# Designing a minibinder for a viral HIRAN domain-containing protein

The target is a viral HIRAN domain-containing protein: MRVETAIAGASFRKHGVEIVSTLPVGQRFRLEMEPSNPHDRNAVKVLVDEYIYGRSKPQTYHLGYIPRKWSGTVTAALKNNKLHTWAVKRDNHWGTLVVSWVDATADPL

The starting binder: NNNSGGSLRGYLAKERKVMKEVERKMMKAVKEYLKTGDEEKLKKKARDAYNEAVKEMNEPGSEEMKEDFAELILDYAKKLQ

In silico complex, binder last:
């Protein structure tokens, strides 16, 4: 299962378009559920971690959110099979991604 | 596996329109800030523009991203002084 979509709100992010525009195609994004979000209990944050030599923790950038249209689907995928739910930068556009997951009710191939 | 290409293009086109309006509002607010030095008013206008935009896009907002945007606008405006 696969969806191509936007990173909602990416244009407002501190260093917004510049940060996302410098990421390579295929850059892995981390997805983190945010059930405390007052506007969408299925909200999923889109994050990228930058690992800095000599530091034990990465610098994490919050790029934006999975759009509301897909947040329920992606949340369900993360709950069902977190290890087989992943997101990557789709193309050179500053605010697009591909989310892929294994659907327990679908034949993956 | 899905054919949302037109849906994605439509989403991005709407976002460009919404963000042009945000830019217009911020340019106006920054010009007023340069006359008055009122940082709190500028940040409030940035927060309002953020809230209006996420509502127009029917997307979840976040207090973190709203405050980051407000600080970004203020930092930009200070560089113009």
């Amino acid at each position: 299962m696969r969806v191509e979509t936007a990173i909602a709100g990416a244009s407002f992010r501190k260093h917004g378009v510049e940060i996302v525009s410098t990421l390579p195609v295929g850059q892995r994004f981390r997805l983190e559920m945010e059930p405390s979000n007052p506007h969408d209990r299925n909200a999923v944050k889109v994050l990228v971690d930058e690992y800095i030599y000599g530091r034990s923790k990465p610098q994490t950038y919050h790029l934006g959110y999975i759009p509301r249209k897909w947040s329920g689907t992606v949340t369900a995928a993360l709950k069902n099979n977190k290890l087989h739910t992943w997101a990557v930068k789709r193309d050179n556009h500053w605010g697009t991604l591909v989310v892929s997951w294994v659907d327990a009710t679908a034949d993956p191939l | 596996n899905n054919n949302s290409g037109g849906s994605l293009r439509g989403y991005l086109a709407k976002e460009r329109k919404v963000m042009k309006e945000v830019e217009r509002k911020m340019m106006k607010a920054v010009k007023e800030y340069l006359k008055t030095g009122d940082e709190e008013k500028l940040k409030k206008k940035a927060r309002d523009a953020y809230n209006e935009a996420v509502k127009e896009m029917n997307e979840p907002g976040s207090e973190e991203m709203k405050e980051d945007f407000a600080e970004l606008i203020l930092d930009y405006a200070k560089k113009l002084q």

Every structure and outcome here is a computational prediction, and nothing comes from an assay.

## Helix 3 and helix 1

Round 1. True or false: M65->N is predicted to improve on the parent, meaning the best design so far.

Prediction: False; it fares far worse. The binder's M65, in helix 3, rests against target G9, H62, G64 and Y65. With asparagine, no reliable complex emerges, perhaps because this short, neutral side chain cannot replace that packing.

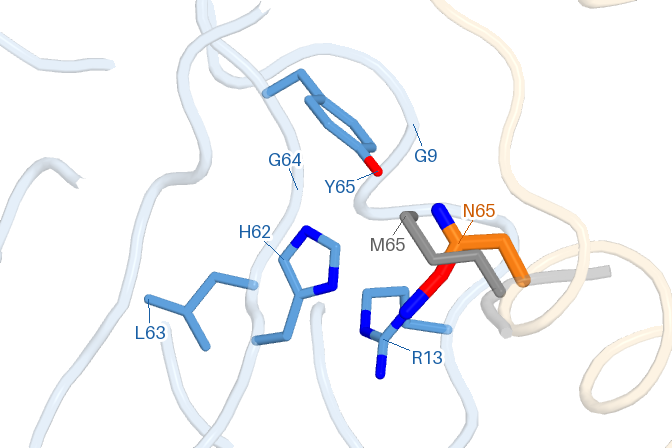
M65->N near target G9, H62 and Y65, with the old side chain gray, the new one orange and target residues blue. Only one of the repeated predictions is pictured each time, with dashes for its possible hydrogen bonds; the discussion ignores those that don't recur across predictions.

Round 2. Were the binder to carry E64->Y, how would it fare?

Prediction: Likely far worse than the parent. This helix 3 position trades a hydrogen bond to target H62 for packing against N37 and P38. The binder's preceding loop loses contacts with target R68 and Y65, suggesting the bulky ring shifts the fit.

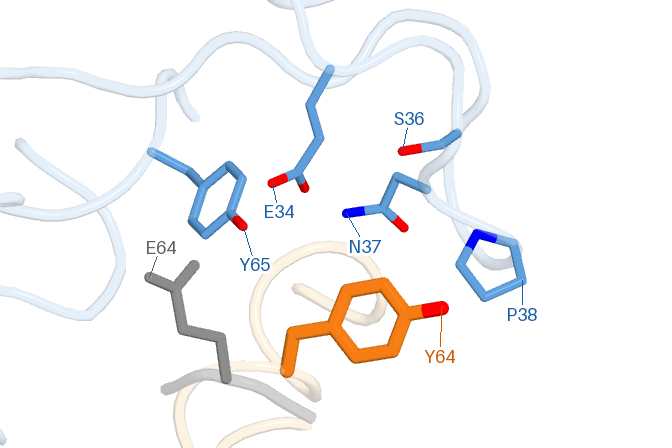
E64->Y near target N37 and P38, with the old binder overlaid on the new pose.

Round 3. Would S7->L + L8->K + L72->V hurt predicted binding?

Prediction: Yes, badly. In helix 1, binder K8 forms salt bridges with target E4 and D91 but gives up leucine's packing against T5, A6 and R90. Binder L7 loses serine's hydrogen bond to target K69, while binder V72 reaches target K14. The gains apparently cannot cover the losses.

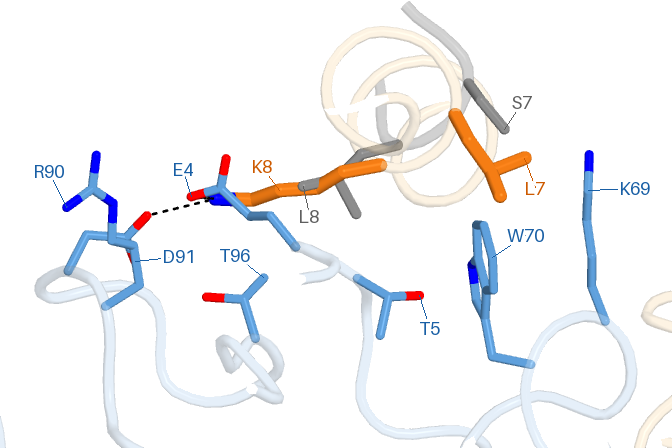
S7->L + L8->K near target E4, K69, W70 and D91.

Round 4. True or false: N2->Q + S7->E + L12->T should favor modelled binding.

Prediction: False; it strongly disfavors it. The parent's N2 only grazes the target, but its S7 hydrogen-bonds to target K69 and its L12 leans on target H93. The variant cannot be placed reliably, and no single swap can be blamed.

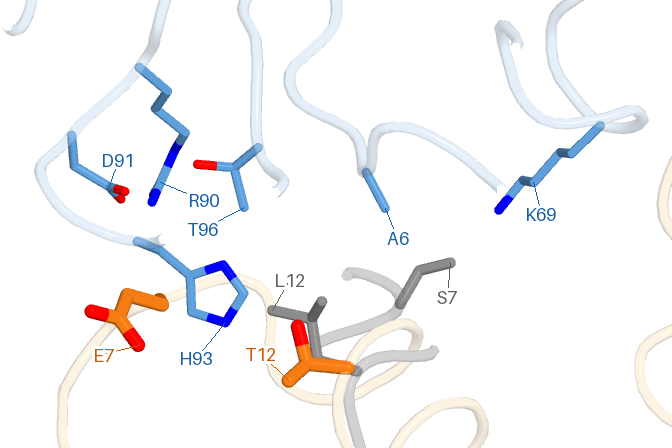
S7->E + L12->T overlaid on the parent's pose, near target K69 and H93.

## The central loop and the start of helix 3

Round 5. How would a binder carrying N58->A + E59->D + P60->R fare?

Prediction: Likely far worse, with no dependable pose. In the parent, this loop between helices 2 and 3 hydrogen-bonds to target R68, and its proline nestles against target D40, Y65 and R68. Losing that rigid ring may loosen the loop, though the swaps are not separated.

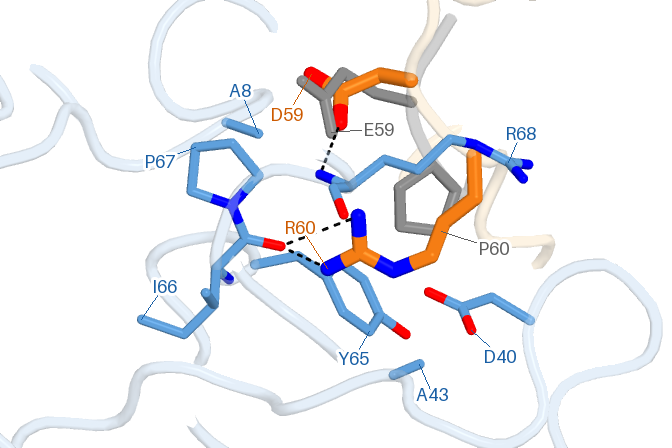
E59->D + P60->R near target D40, Y65, P67 and R68.

Round 6. Would E59->K be expected to hurt how the binder sticks?

Prediction: Yes, severely. Binder E59 lies against target A8 and P67 and accepts a hydrogen bond from the backbone of R68. Lysine's side chain cannot accept that bond and reverses the charge, which may explain why the model finds no convincing pose.

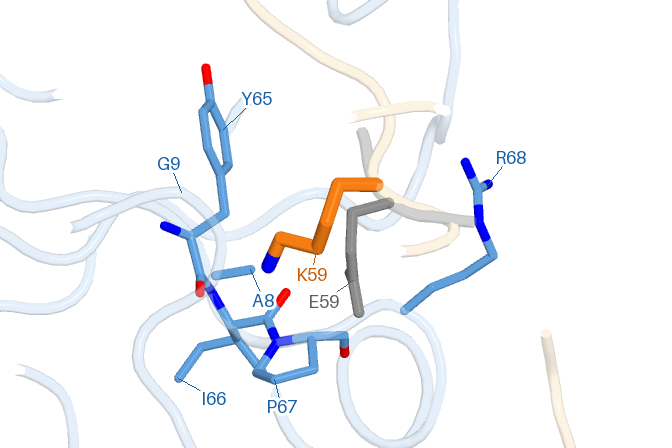
E59->K overlaid on the parent's pose, near target A8, P67 and R68.

Round 7. True or false: relative to the parent, M65->E is predicted to favor binding.

Prediction: True, and this becomes the parent. Binder E65 keeps contact with target G9, leaves H62, G64 and Y65, and meets F12 and R13, forming a salt bridge with the arginine. That charge pairing, unavailable to methionine or asparagine, plausibly outweighs losses elsewhere, including binder N58's backbone hydrogen bond to target R68.

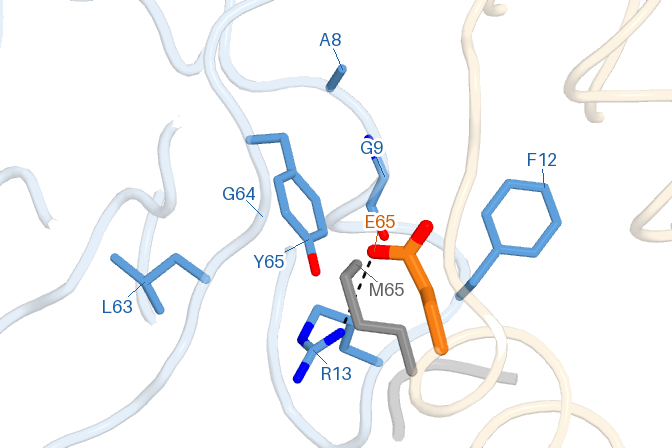
M65->E near target G9, F12 and R13.

Round 8. Were this parent to carry N58->D, how would it fare?

Prediction: Likely worse. Binder N58 now only brushes target R68, and aspartate restores the backbone hydrogen bond. That looks like a gain, so the contacts do not explain the result.

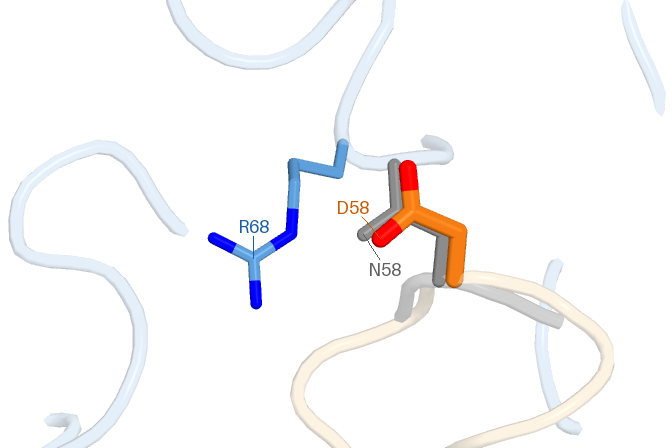
N58->D beside target R68.

Round 9. Would E59->P + E64->P + E65->A hurt predicted binding?

Prediction: Yes, greatly, leaving no trustworthy pose. The parent's E64 and E65 both form salt bridges with target R13, and its E59 bonds to the backbone of target R68. The swaps remove all those acidic groups, and the prolines may also distort the binder's backbone.

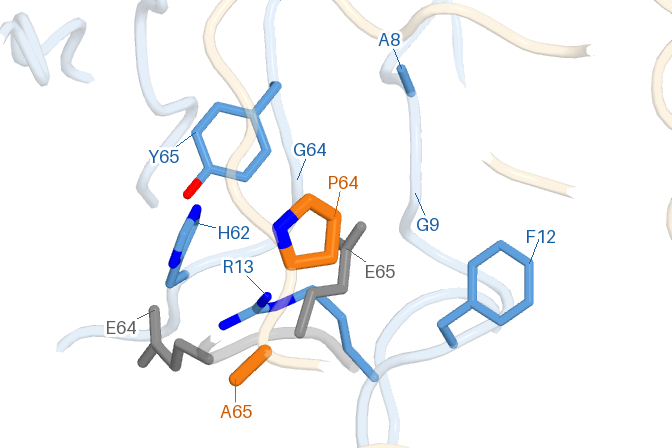
E64->P + E65->A overlaid on the parent's pose, near target G9, F12 and R13.

Round 10. True or false: E59->D + G61->H + F69->Y should favor modelled binding.

Prediction: True, and all three swaps join E65 in the parent. Binder H61 keeps glycine's backbone hydrogen bond to target N37 and adds packing and a hydrogen bond with H39. Binder D59 preserves glutamate's contacts, binder Y69 still touches target F12, and binder N58 regains its bond to target R68. This round cannot divide the credit.

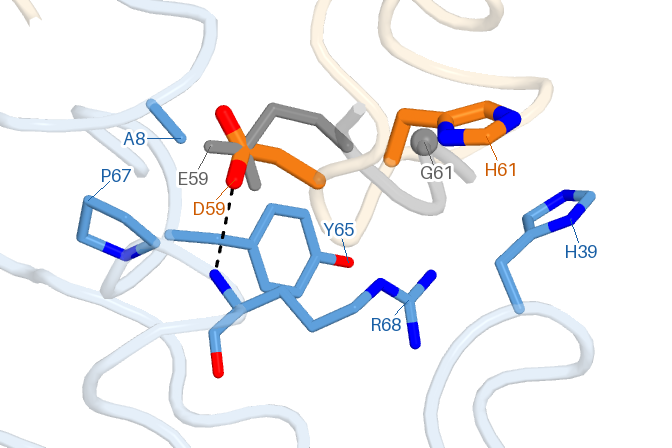
E59->D + G61->H near target A8, H39, P67 and R68.

## The helices and the loop together

Round 11. Were the binder to carry L8->H + D59->E + Y69->M, how would it compare?

Prediction: Likely far worse, with no settled pose. The parent's L8 lies across target E4, T5, R90 and T96, where polar histidine may fit poorly. The other swaps lengthen the acid facing target R68 and remove an aromatic partner of target F12, so any could contribute.

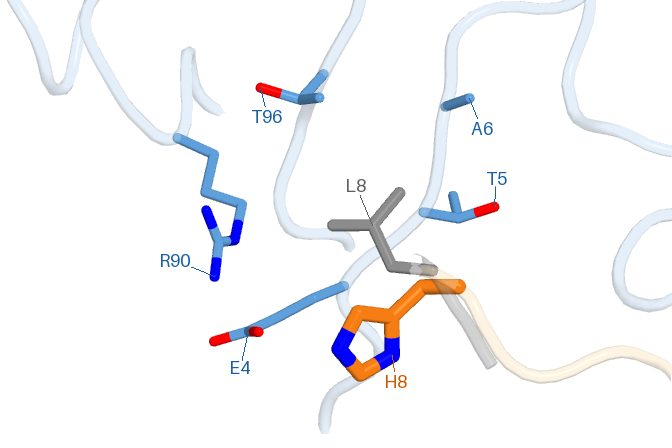
L8->H overlaid on the parent's pose, near target E4, T5, R90 and T96.

Round 12. Would E15->R + H61->A + E65->M be expected to hurt?

Prediction: Yes, by a wide margin. Binder R15, in helix 1, gains a hydrogen bond to the backbone of target I7. However, alanine drops the hydrogen bond to target H39 and methionine drops the salt bridge with target R13. Those polar links probably matter more.

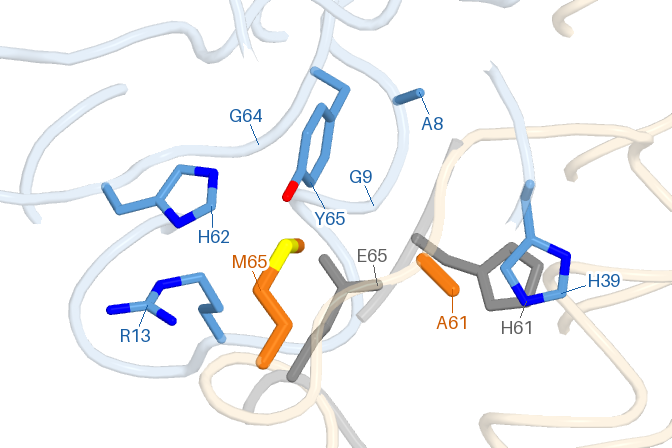
H61->A + E65->M near target R13, H39 and Y65.

Round 13. True or false: on the current parent, N58->D is predicted to favor binding.

Prediction: False; it fares far worse. Aspartate replaces a side-chain hydrogen bond to target R68 with a salt bridge, but binder E65 slips away from target G9 and F12. An attractive local pairing may come at the expense of the wider fit.

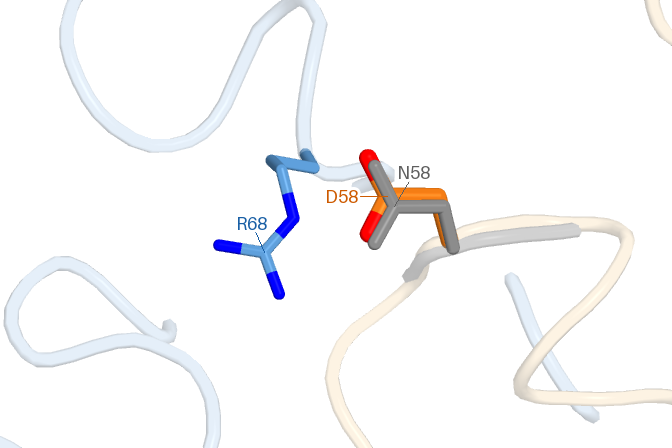
N58->D with target R68.

Round 14. How would the binder fare with N2->F + S7->E + N58->I?

Prediction: Likely far worse than the parent. Binder F2 hardly reaches the target, and binder E7 rests against target K69. Isoleucine gives up asparagine's hydrogen bonds to target R68, a plausible cause, though not an isolated one.

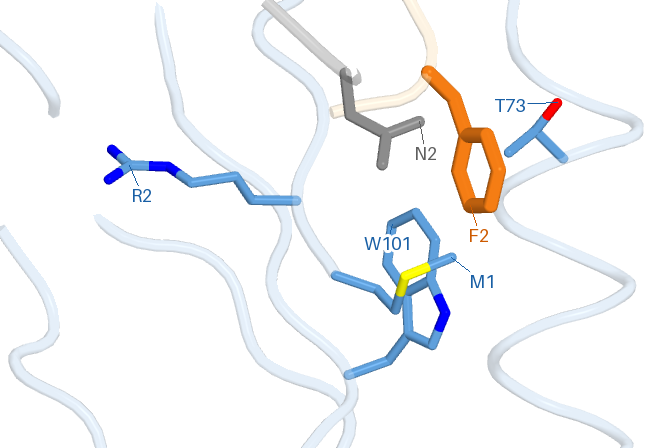
N2->F near target M1 and R2.

Round 15. Would M19->L + H61->Y + E65->M hurt modelled binding?

Prediction: Yes, heavily. Binder L19 keeps methionine's contacts with target S11 and F12. Binder Y61 packs against target A8, G9 and F12 instead of H39, while binder M65 cannot form the salt bridge with target R13. The rearranged loop and missing charge may both count.

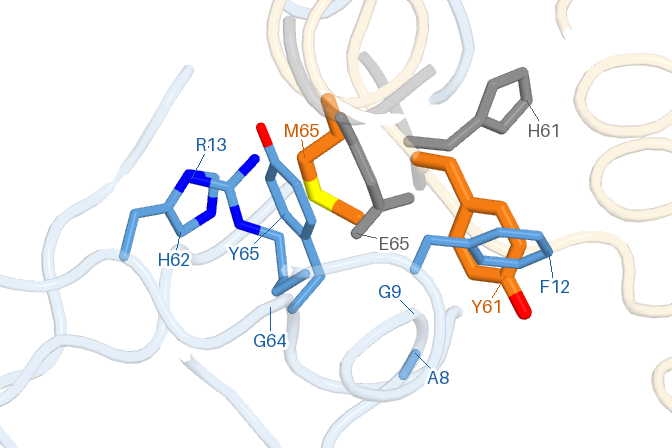
H61->Y + E65->M near target A8, G9, F12 and R13.

## Around target R68 and F12

Round 16. True or false: D59->E alone should favor predicted binding.

Prediction: False; it disfavors it. Either acid touches target A8 and P67 and bonds to the backbone of R68. With glutamate, though, binder P60 loses target A43 and binder E65 loses target G9. The shorter aspartate seems to seat this parent's loop more snugly.

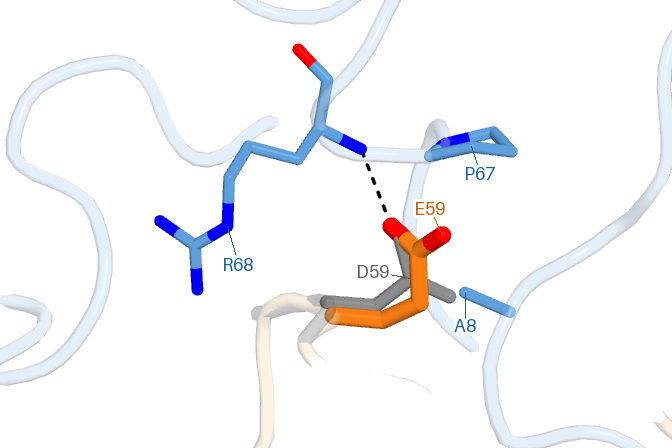
D59->E near target A8, P67 and R68.

Round 17. Were the binder to carry S4->Y + N58->D + L72->A, how would it do?

Prediction: Likely far worse. Binder Y4, near the N terminus, picks up target W70, but binder D58 touches target R68 without hydrogen bonding, and binder A72 no longer reaches target K14. Given round 13, the aspartate alone could account for the drop.

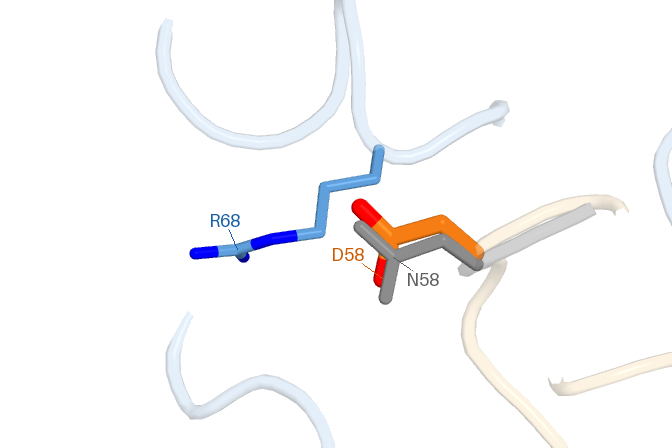
N58->D next to target R68.

Round 18. Would Y50->V be expected to hurt how the binder sticks?

Prediction: No, likely no real effect, and the parent stays. Valine in helix 2 still meets target F12, suggesting a smaller hydrophobic group suffices. Binder S62 and D68 gain contacts with target R13. Binder E65 loses target G9 here too, so that loss alone need not be costly.

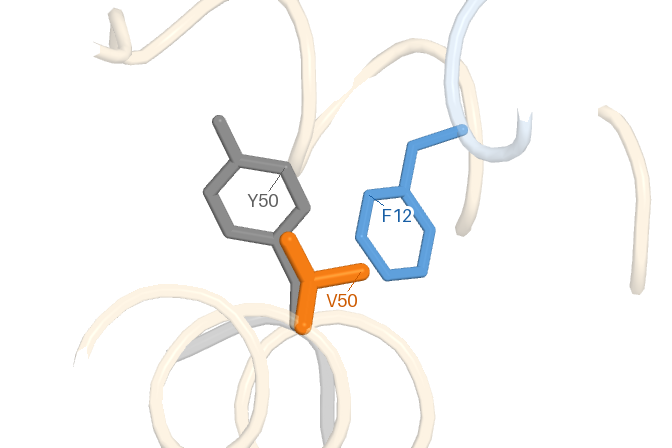
Y50->V beside target F12.

## What this target wants from a binder

The best predicted design comes from round 10 and carries E59->D + G61->H + M65->E + F69->Y.

Its sequence: NNNSGGSLRGYLAKERKVMKEVERKMMKAVKEYLKTGDEEKLKKKARDAYNEAVKEMNDPHSEEEKEDYAELILDYAKKLQ

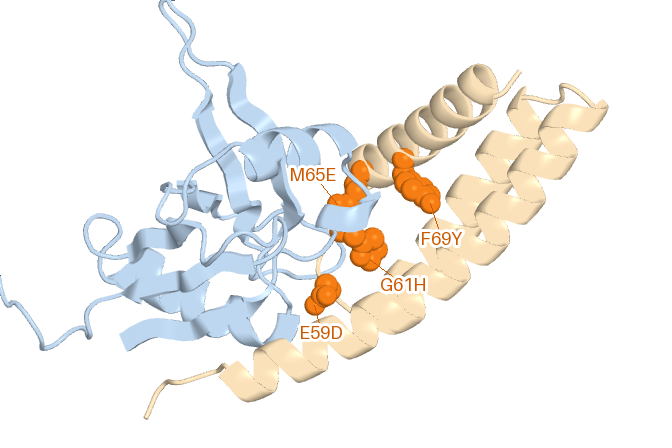
The final complex, with the target pale blue, the binder pale orange and side chains that differ from the start as orange spheres.

The predictions favor a closely fitted loop at binder positions 58 to 61, followed by an acid on helix 3. Single swaps support glutamate at 65, paired with target R13; aspartate at 59, accepting a hydrogen bond from the backbone of target R68; and neutral asparagine over aspartate at 58. Binder P60, against target Y65, and binder H61, against target H39, also appear useful, though they only change alongside other positions.

Hydrophobic packing completes the modelled interface. Binder L8 lies on the target's strands, and binder M19, Y50 and Y69 surround target F12, with valine serving about equally well at 50.

The predictions argue against lysine at binder position 59, asparagine at 65, tyrosine at 64 and aspartate at 58. That last case carries the broader lesson: a new salt bridge is not enough to make a swap favorable, so judge it by what happens across the whole interface.